# Nanobody replacements against a DUF3572 domain-containing protein

The target is a DUF3572 domain-containing protein from Methylocapsa.

Target sequence: MENGSSPISRSKSSPLTKEAAESIAIDVLTFIGAERVRLERFMTLSGLTPEGLRAAAEESGFLAAVLDHLAADEPMLLAFAANGGHDPSIVARARERLAPTTDDR

Starting nanobody, numbered sequentially from its first residue: QVQLVESGGGLVQPGGSLRLSCAASGFTFSDAMVNWYRQVPGQGLEWVTSINFVDRPLYADSVKGRFTVSRDNPKSTVSLQMNSLKPEDTGVYYCMALVFGDFISIHWGQGTQVTVSS

Modelled complex:
Amino acid sequence: MENGSSPISRSKSSPLTKEAAESIAIDVLTFIGAERVRLERFMTLSGLTPEGLRAAAEESGFLAAVLDHLAADEPMLLAFAANGGHDPSIVARARERLAPTTDDR
Amino acid sequence: QVQLVESGGGLVQPGGSLRLSCAASGFTFSDAMVNWYRQVPGQGLEWVTSINFVDRPLYADSVKGRFTVSRDNPKSTVSLQMNSLKPEDTGVYYCMALVFGDFISIHWGQGTQVTVSS
């Protein structure tokens, strides 16, 4: 007997795949990098020098940190979502998918 | 002057293979995260794959297992090996570099056409 024992996504809000979340994170990074003021704010709030930015980008947690930055700045988050035609919730959903955890929820 | 030049596109039958190349100049290539996007007819740009400074790749679900991205820092190139091509892979493929220096600069190539058709 075959069955639907796997969890079935609800129609209201399907979870992002890891790959889709990574795509969003790259888009956010690009959005921040496209404007000097946005990048300067990110570096200042993250405590990054220009030399440190490159080193931070090598680390496995960098994309998650980029999403955290945008999620904490609602005006910039809304600008990103409008620019890319996304629901603003996409950033939080992407961050949740990339969060290190012992269980997937 | 920064340049990214894609090459290797063409016409191929379903199931075939192509190897795209992105040749970079005008910046320190090892400071770049390189991305491949494609524009599929009738749709916007779709992210395909990325490769970071330490050669760690990321792949879209639709190409994972069929495409392999690699970089050659001495030659300032990124390659995209595309195997088991499908008609859905048809599009213009662009490389894009996020170059990390005092700030992030963003550079796009001109694109190369890939057509998968019987």

All structures and binding effects described here are computed, not measured, and any of them may be wrong.

## Trial 1: Ser50→Leu and Phe100→Tyr

The starting nanobody is the first reference. Its Ser50, in CDR2, makes only light contact with the target's Ile26. Its Phe100, in CDR3, lies against the target's Leu53, Arg54, Ala57 and Phe62. The first replacement adds nonpolar bulk; the second adds a hydroxyl to an aromatic ring.

Computed binding goes down sharply, and the reference stands. The variant has no trustworthy modelled placement, so its new contacts cannot be read. One possible reason is that the tyrosine hydroxyl sits poorly among largely nonpolar neighbors, but the pair is not separated.

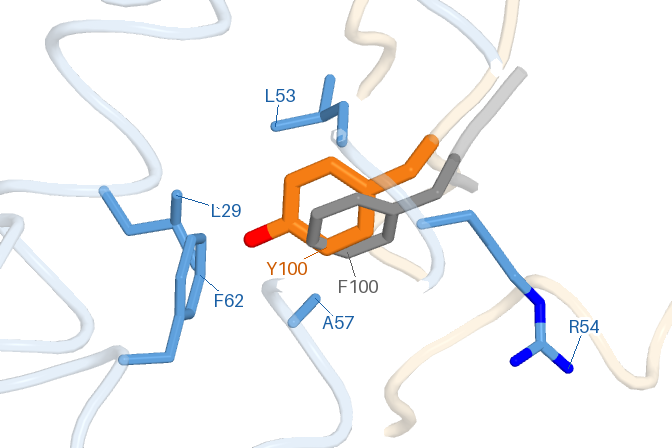
Phe100→Tyr, with the variant laid onto the earlier design's pose, near target residues Leu53, Arg54, Ala57 and Phe62; the old side chain is gray, the new one orange and the target's residues blue. The close-ups each come from a single predicted structure, whose polar contacts are dashed; the text follows the consensus of the predictions, so the two can differ.

## Trial 2: Phe53→Gly and Ile106→Val

Phe53, in CDR2, covers the target's Arg54, Ala57 and Glu58. Ile106, in CDR3, sits against Thr30 and Ala34. Both replacements make the side chain smaller.

The pair is computed to be unfavorable, and the reference is kept. Gly53 has no lasting contact with the target, while Val106 still meets Thr30 and now Gly33. The binder's Phe103 gains contact with Leu39, but the hydrogen bond from Ser30's backbone to Arg54 disappears. The likeliest cost is the nonpolar surface lost at position 53.

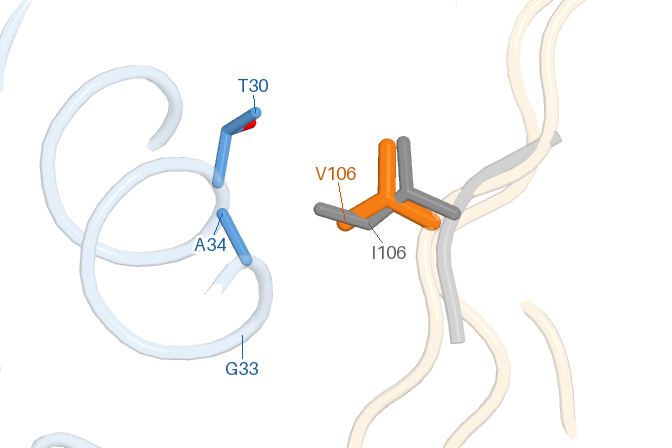
Ile106→Val beside target residues Thr30, Gly33 and Ala34.

## Trial 3: Asp102→Asn and Ile106→Pro

Asp102, in CDR3, lightly touches the target's Met43 and Pro50. Ile106 is again the residue against Thr30 and Ala34. Asparagine removes a negative charge, and proline brings a rigid ring into the loop.

This pair is predicted to be strongly damaging and is not carried forward. The model does not settle on a reliable pose. Proline restricts the backbone, which may disturb the loop, although the result cannot be assigned to either replacement alone.

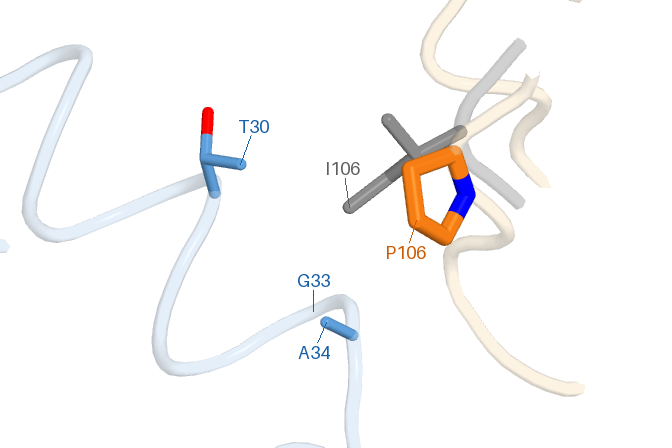
Ile106→Pro beside target residues Thr30, Gly33 and Ala34.

## Trial 4: Phe53→Asn and Leu98→Gln

Phe53 still covers Arg54, Ala57 and Glu58 of the target. Leu98, in CDR3, contacts the target's Leu29 and Thr30. Here both nonpolar side chains become polar amides.

Computed binding drops by a large margin, so the reference is unchanged. With no dependable placement, the new contacts stay unknown. A reasonable inference is that burying amides where nonpolar groups had been is costly, but how the cost divides between the two positions is open.

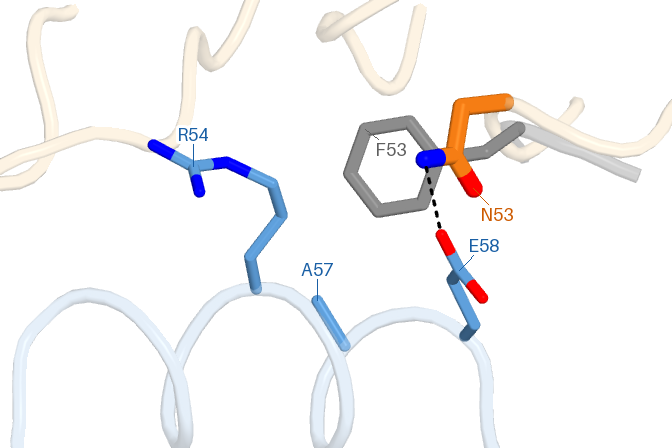
Phe53→Asn beside target residues Arg54, Ala57 and Glu58.

## Trial 5: Val34→Ile and Leu98→Asn

Val34, in CDR1, has no lasting contact with the target. Leu98 meets Leu29 and Thr30. The first replacement is a small nonpolar enlargement; the second swaps a nonpolar side chain for a shorter polar one.

The combination is computed to be highly unfavorable, and the reference stays. The predicted pose is too uncertain to interpret. Asparagine's polarity beside Leu29 is a plausible cause, though a contribution from Ile34 cannot be excluded.

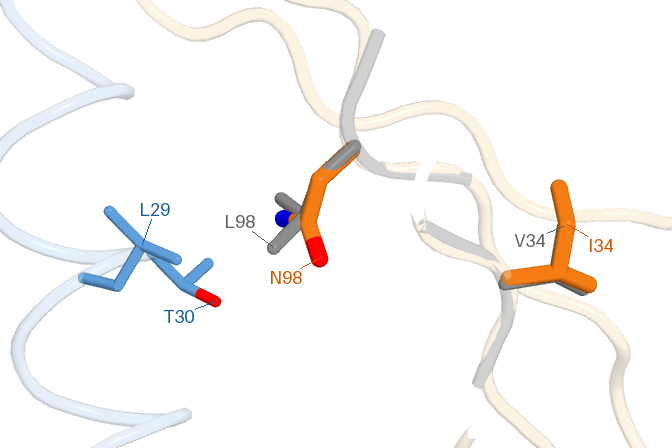
Leu98→Asn and Val34→Ile, with the variant laid onto the earlier design's pose, near target residues Leu29 and Thr30.

## Trial 6: Leu58→Gly and Phe100→Ile

Leu58, in CDR2, rests against the target's Glu22. Phe100 occupies the surface formed by Leu53, Arg54, Ala57 and Phe62. Glycine removes a whole side chain, while isoleucine stays nonpolar but gives up the aromatic ring.

Computed binding falls steeply, and neither replacement is kept. Again, no pose is reliable enough to show what replaces the old contacts. Both changes reduce side-chain size, so lost contact surface is a likely explanation.

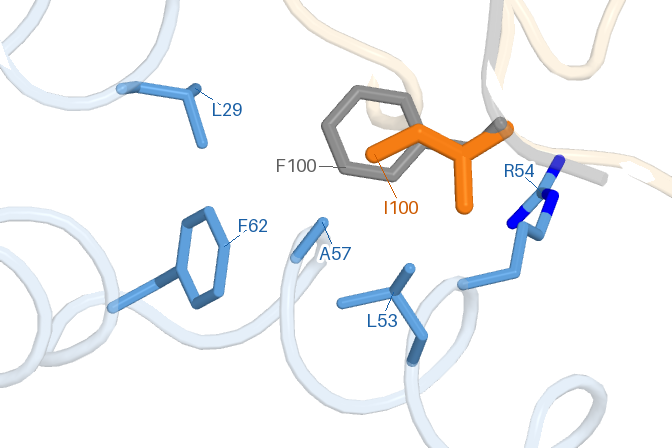
Phe100→Ile, with the variant laid onto the earlier design's pose, near target residues Leu53, Arg54, Ala57 and Phe62.

## Trial 7: Ser30→Gln and Ile106→Thr

Ser30, in CDR1, uses its backbone, not its side chain, to hydrogen-bond the target's Arg54. Ile106 remains against Thr30 and Ala34. Glutamine is longer than serine; threonine is more polar than isoleucine.

The pair is predicted to be severely damaging, leaving the reference in place. The modelled complex is not dependable enough to trace contacts. Threonine probably gives up nonpolar contact at position 106, but the effect of Gln30 is not isolated.

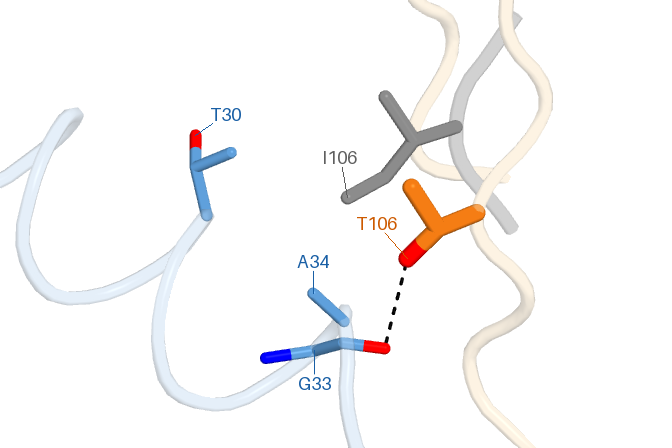
Ile106→Thr beside target residues Thr30, Gly33 and Ala34.

## Trial 8: Phe53→Trp and Gly101→Asp

Phe53 lies over Arg54, Ala57 and Glu58, and Gly101, in CDR3, only grazes the target's Pro50. The replacements put a larger aromatic group at the first position and a negative charge at the second.

Computed binding goes down heavily, and the reference carries on. No firm pose emerges. Extra bulk at 53 or a charge near Pro50 could each be responsible; the prediction does not distinguish them.

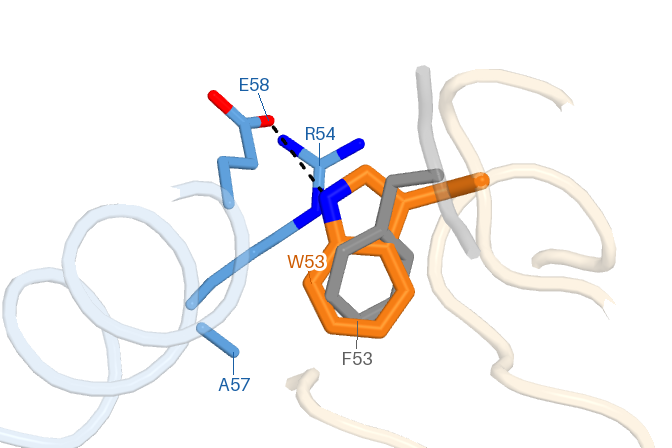
Phe53→Trp beside target residues Arg54, Ala57 and Glu58.

## Trial 9: Asn52→Leu and Ile104→Leu

Asn52, in CDR2, has no lasting target contact. Ile104, in CDR3, rests against the target's Gly33 and Leu39. One replacement turns a polar residue nonpolar; the other only changes the branching of a nonpolar side chain.

This pair is computed to be favorable, and both replacements enter the new reference. Leu52 makes slight contact with Ile26, and Leu104 now meets Leu29 and Leu39. The pose shifts: the binder's Arg56 forms a salt bridge with Glu22, and its Asp61 no longer sits close to the like-charged Glu19. This better charge pairing may help, but neither replacement can claim the gain alone.

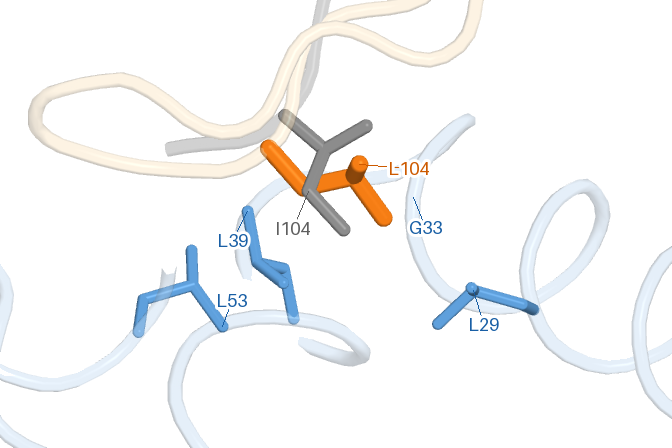
Ile104→Leu near target residues Leu29, Gly33, Leu39 and Leu53.

## Trial 10: Ser30→Gly and Leu98→Asp

Ser30's backbone still hydrogen-bonds Arg54, and Leu98 is the nonpolar CDR3 residue beside Thr30. Glycine strips away a small side chain, while aspartate introduces a negative charge.

The result is a large predicted loss, so the reference does not change. Gly30 keeps the backbone hydrogen bond, and Asp98 forms one with Thr30. The pose moves, however, and Phe100 loses its contacts with Arg54 and Ala57. The new hydrogen bond probably does not repay placing a charge in a largely nonpolar area.

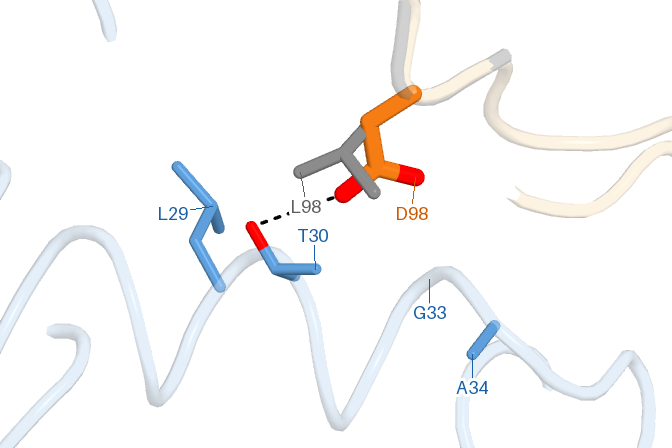
Leu98→Asp, with the old binder laid onto the new pose, near target residues Leu29, Thr30, Gly33 and Ala34.

## Trial 11: Met33→Arg and Asp102→Trp

Met33, in CDR1, lightly touches the target's Ala57. Asp102 has similarly slight contact with Met43 and Pro50. The replacements bring a long positive side chain and a large aromatic one.

Computed binding goes down by a wide margin, and the reference remains. This happens despite new contacts: Arg33's side chain hydrogen-bonds the backbone of Ala57, Trp102 rests on Pro50, and Phe103 reaches Leu39 and Met43. The contacts do not explain the loss; an unpaid cost of burying arginine's charge is one possibility.

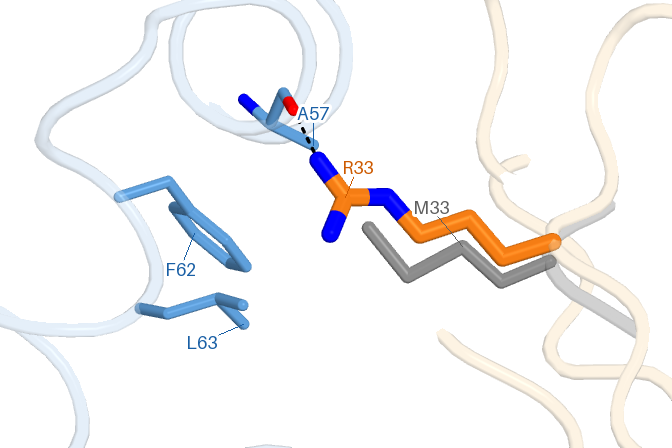
Met33→Arg near target residues Ala57, Phe62 and Leu63.

## Trial 12: Arg56→Gln and Phe103→Val

Arg56, in CDR2, forms the salt bridge with the target's Glu22, although the like-charged Lys18 is also near. Phe103, in CDR3, lightly touches Leu39 and Leu53. Glutamine removes the positive charge, and valine is smaller than phenylalanine.

The pair is computed to be very unfavorable and is dropped. Neither new side chain holds a lasting target contact. The pose shifts, and Phe100 and Leu104 both lose Leu29. Losing the charge pairing with Glu22 is a likely part of the cost.

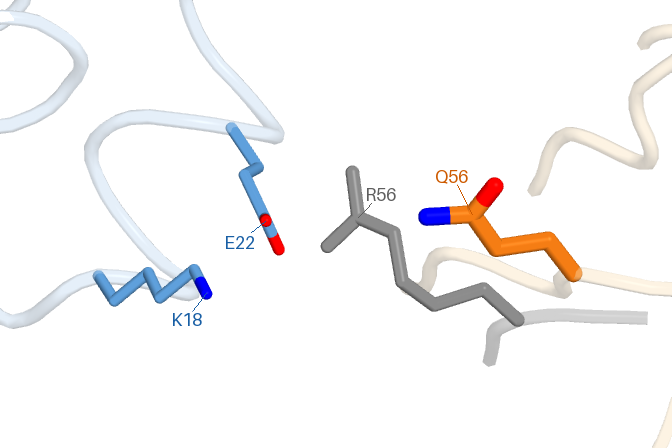
Arg56→Gln near target residues Lys18 and Glu22.

## Trial 13: Ser30→Trp and Asn35→Phe

Ser30 supplies its backbone hydrogen bond to Arg54, while Asn35, in CDR1, lightly touches Ile26. Both replacements install large aromatic side chains.

They are predicted to be badly damaging together, and the reference holds. Trp30 retains the backbone hydrogen bond, and Phe35 gains firmer contact with Ile26. Yet the shifted pose loses the Arg56 salt bridge with Glu22 and brings Asp61 back near Glu19. The added bulk may force this less favorable charge arrangement.

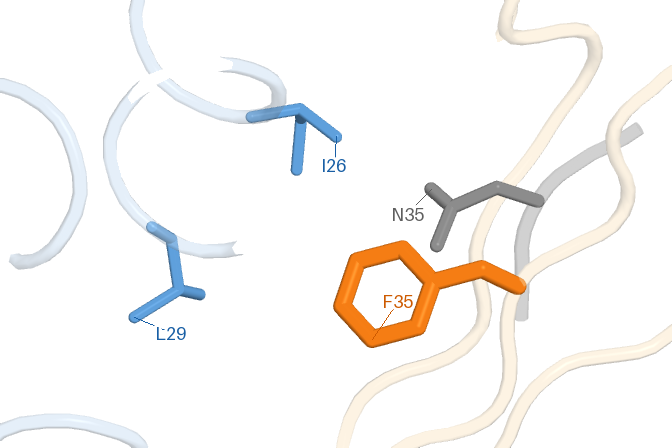
Asn35→Phe near target residues Ile26 and Leu29.

## Trial 14: Phe53→Leu and Val54→Leu

In the current pose, Phe53 contacts Ala57 and Glu58 of the target. Its CDR2 neighbor Val54 has no lasting target contact. Both positions become leucine.

Computed binding goes up, and both leucines join the reference. Leu53 contacts Arg54, Ala57 and Glu58, while Leu54 newly meets Glu58. Phe103 also gains Leu39 and Pro50, although Asp31 loses its side-chain packing with Arg54. Leucine's extra length over valine plausibly helps position 54 reach the target; the separate contributions remain unknown.

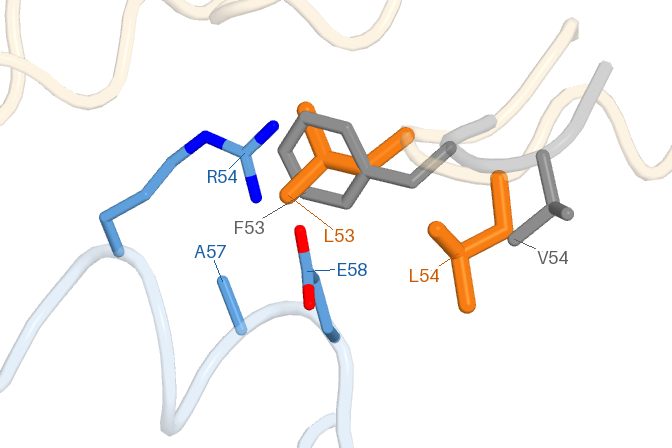
Phe53→Leu and Val54→Leu near target residues Arg54, Ala57 and Glu58.

## Trial 15: Phe29→Leu and Met33→Phe

Phe29, in CDR1, has no lasting contact with the target, and Met33 only lightly meets Ala57. The replacements exchange an aromatic residue for an aliphatic one at 29 and do the reverse at 33.

The pair is predicted to be advantageous, and both replacements are carried forward. Leu29 still makes no lasting contact, whereas Phe33 reaches Leu29, Ala57 and Phe62 of the target. Asp31 regains its packing with Arg54, while Phe103 loses Pro50. The broader nonpolar contact of Phe33 is the likeliest source of the gain, though the pair was not split.

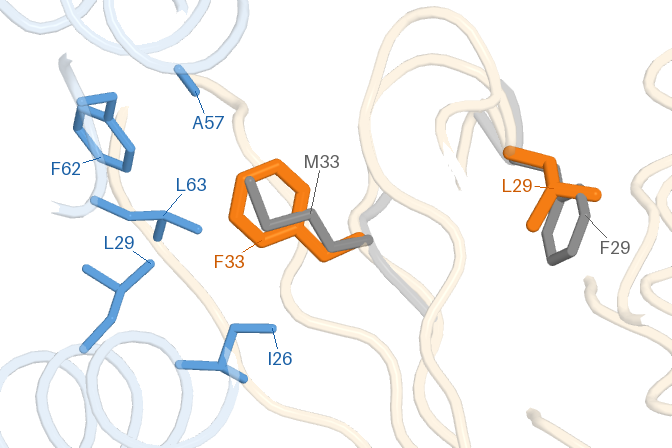
Met33→Phe and Phe29→Leu near target residues Ile26, Leu29, Ala57, Phe62 and Leu63.

## Trial 16: Leu58→Gln and Phe103→Leu

Leu58 lies against the target's Glu19 and Glu22, and Phe103 against Arg36 and Leu39. Glutamine makes the first position polar; leucine keeps the second nonpolar but removes its ring.

Computed binding goes down, and the reference is retained. Gln58 keeps Glu22 but loses Glu19, while Leu103 still touches both of its former partners. The reduced contact at 58 may matter, but a cost from losing the aromatic ring cannot be ruled out.

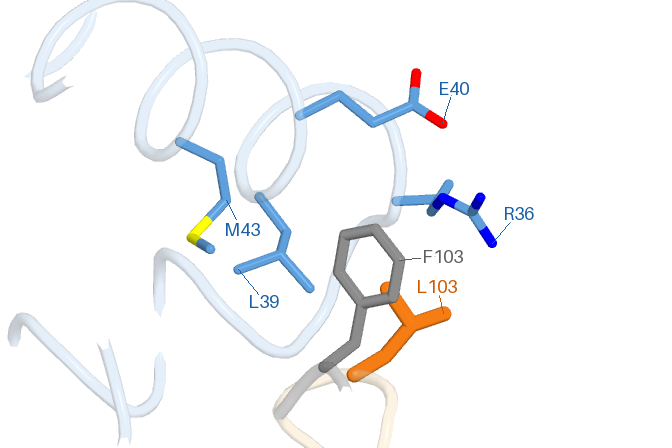
Phe103→Leu near target residues Arg36, Leu39, Glu40 and Met43.

## Trial 17: Ser50→Pro and Met96→Phe

Ser50 lightly touches Ile26, and Met96, in CDR3, has equally slight contact with Thr30. Proline adds a rigid ring, and phenylalanine adds aromatic bulk.

The pair is computed to be strongly unfavorable, so the reference is untouched. The variant's placement is too doubtful to reveal new contacts. Proline's backbone restriction could be harmful here, but Phe96 may contribute as well.

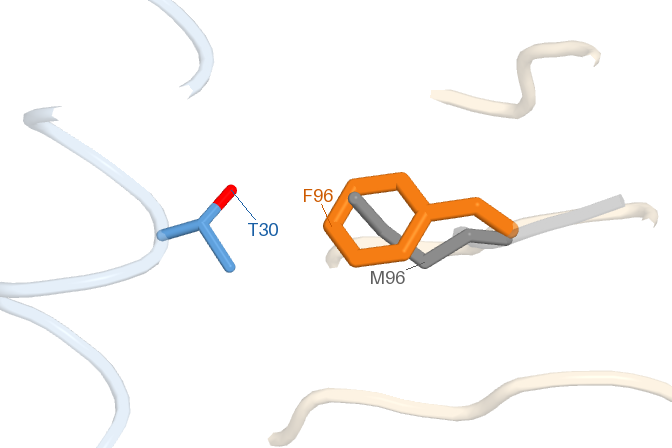
Met96→Phe, with the variant laid onto the earlier design's pose, near target residue Thr30.

## Trial 18: Leu53→Phe and Leu98→Phe

Leu53 contacts Arg54, Ala57 and Glu58, and Leu98 contacts Thr30. Each leucine becomes a larger, aromatic phenylalanine, which at 53 restores the starting residue.

This pair is predicted to be damaging, and the reference stays as it was. Phe53 keeps all three contacts, and Phe98 adds Leu29. Elsewhere, however, the hydrogen bonds from Ser30's backbone to Arg54 and from Tyr37 to Asp27 are lost. Added bulk may disturb the surrounding fit, but the contacts do not say which phenylalanine is responsible.

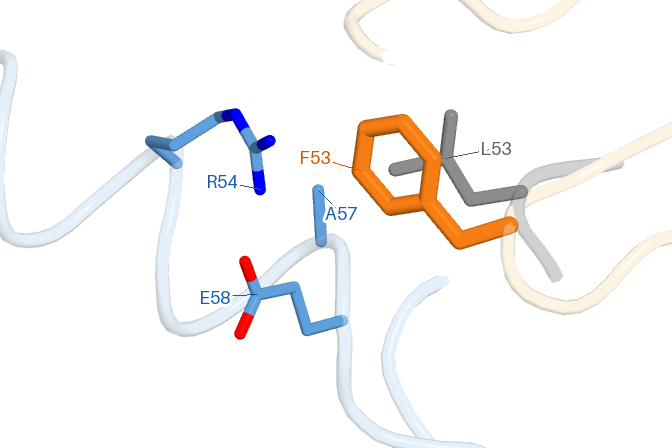
Leu53→Phe near target residues Arg54, Ala57 and Glu58.

## The best design and what this target wants

The best design is the reference set in trial 15. It carries Phe29→Leu, Met33→Phe, Asn52→Leu, Phe53→Leu, Val54→Leu and Ile104→Leu, and its computed binding is far better than that of the start.

Final nanobody: QVQLVESGGGLVQPGGSLRLSCAASGFTLSDAFVNWYRQVPGQGLEWVTSILLLDRPLYADSVKGRFTVSRDNPKSTVSLQMNSLKPEDTGVYYCMALVFGDFLSIHWGQGTQVTVSS

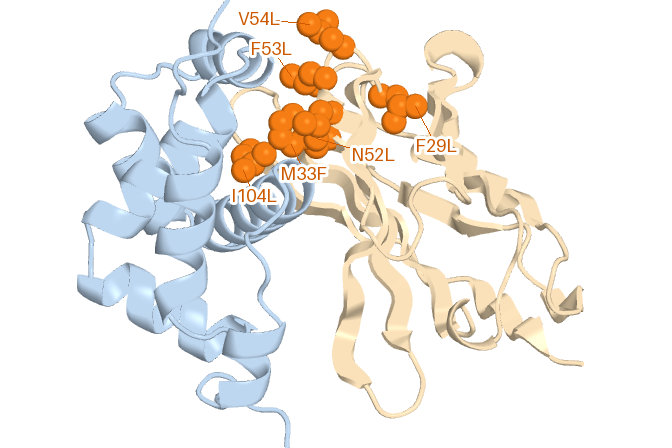
The whole final complex, with the target pale blue, the binder pale orange and the side chains that differ from the start shown as orange spheres.

The predictions favor a nonpolar binder surface with charges at its edges. Phe100 is central, meeting the target's Leu29, Leu53, Arg54, Ala57 and Phe62; both pairs that changed it fare much worse. Phenylalanine at 33 extends this surface, while arginine there appears in a poor pair. Leucines at 53 and 54 suit Arg54, Ala57 and Glu58. At 53, glycine, asparagine and tryptophan all occur in losing pairs, as does the return to phenylalanine.

Around Thr30, the predictions favor leucine at 98 over polar, charged or aromatic alternatives, and isoleucine at 106 over valine, threonine or proline. Leucine at 104 suits Leu29 and Leu39. Phenylalanine at 103 and leucine at 58 also look worth keeping, though every test of them involved a partner.

Charge matters at the rim. Arg56 pairs with Glu22, Lys64 with Glu19 and Asp31 with Arg54. Of these, only Arg56 was replaced, in a pair with a large predicted loss. Ser30 contributes through its backbone, yet all three pairs altering its side chain do much worse, so it is best left alone. The same caution applies to Ser50, where leucine and proline both appear in poor pairs.

Overall, the predictions advise against polar or charged groups in the nonpolar center, lost side-chain volume there, and bulky additions that may shift the pose. Because the replacements came in pairs, these remain preferences to test one position at a time.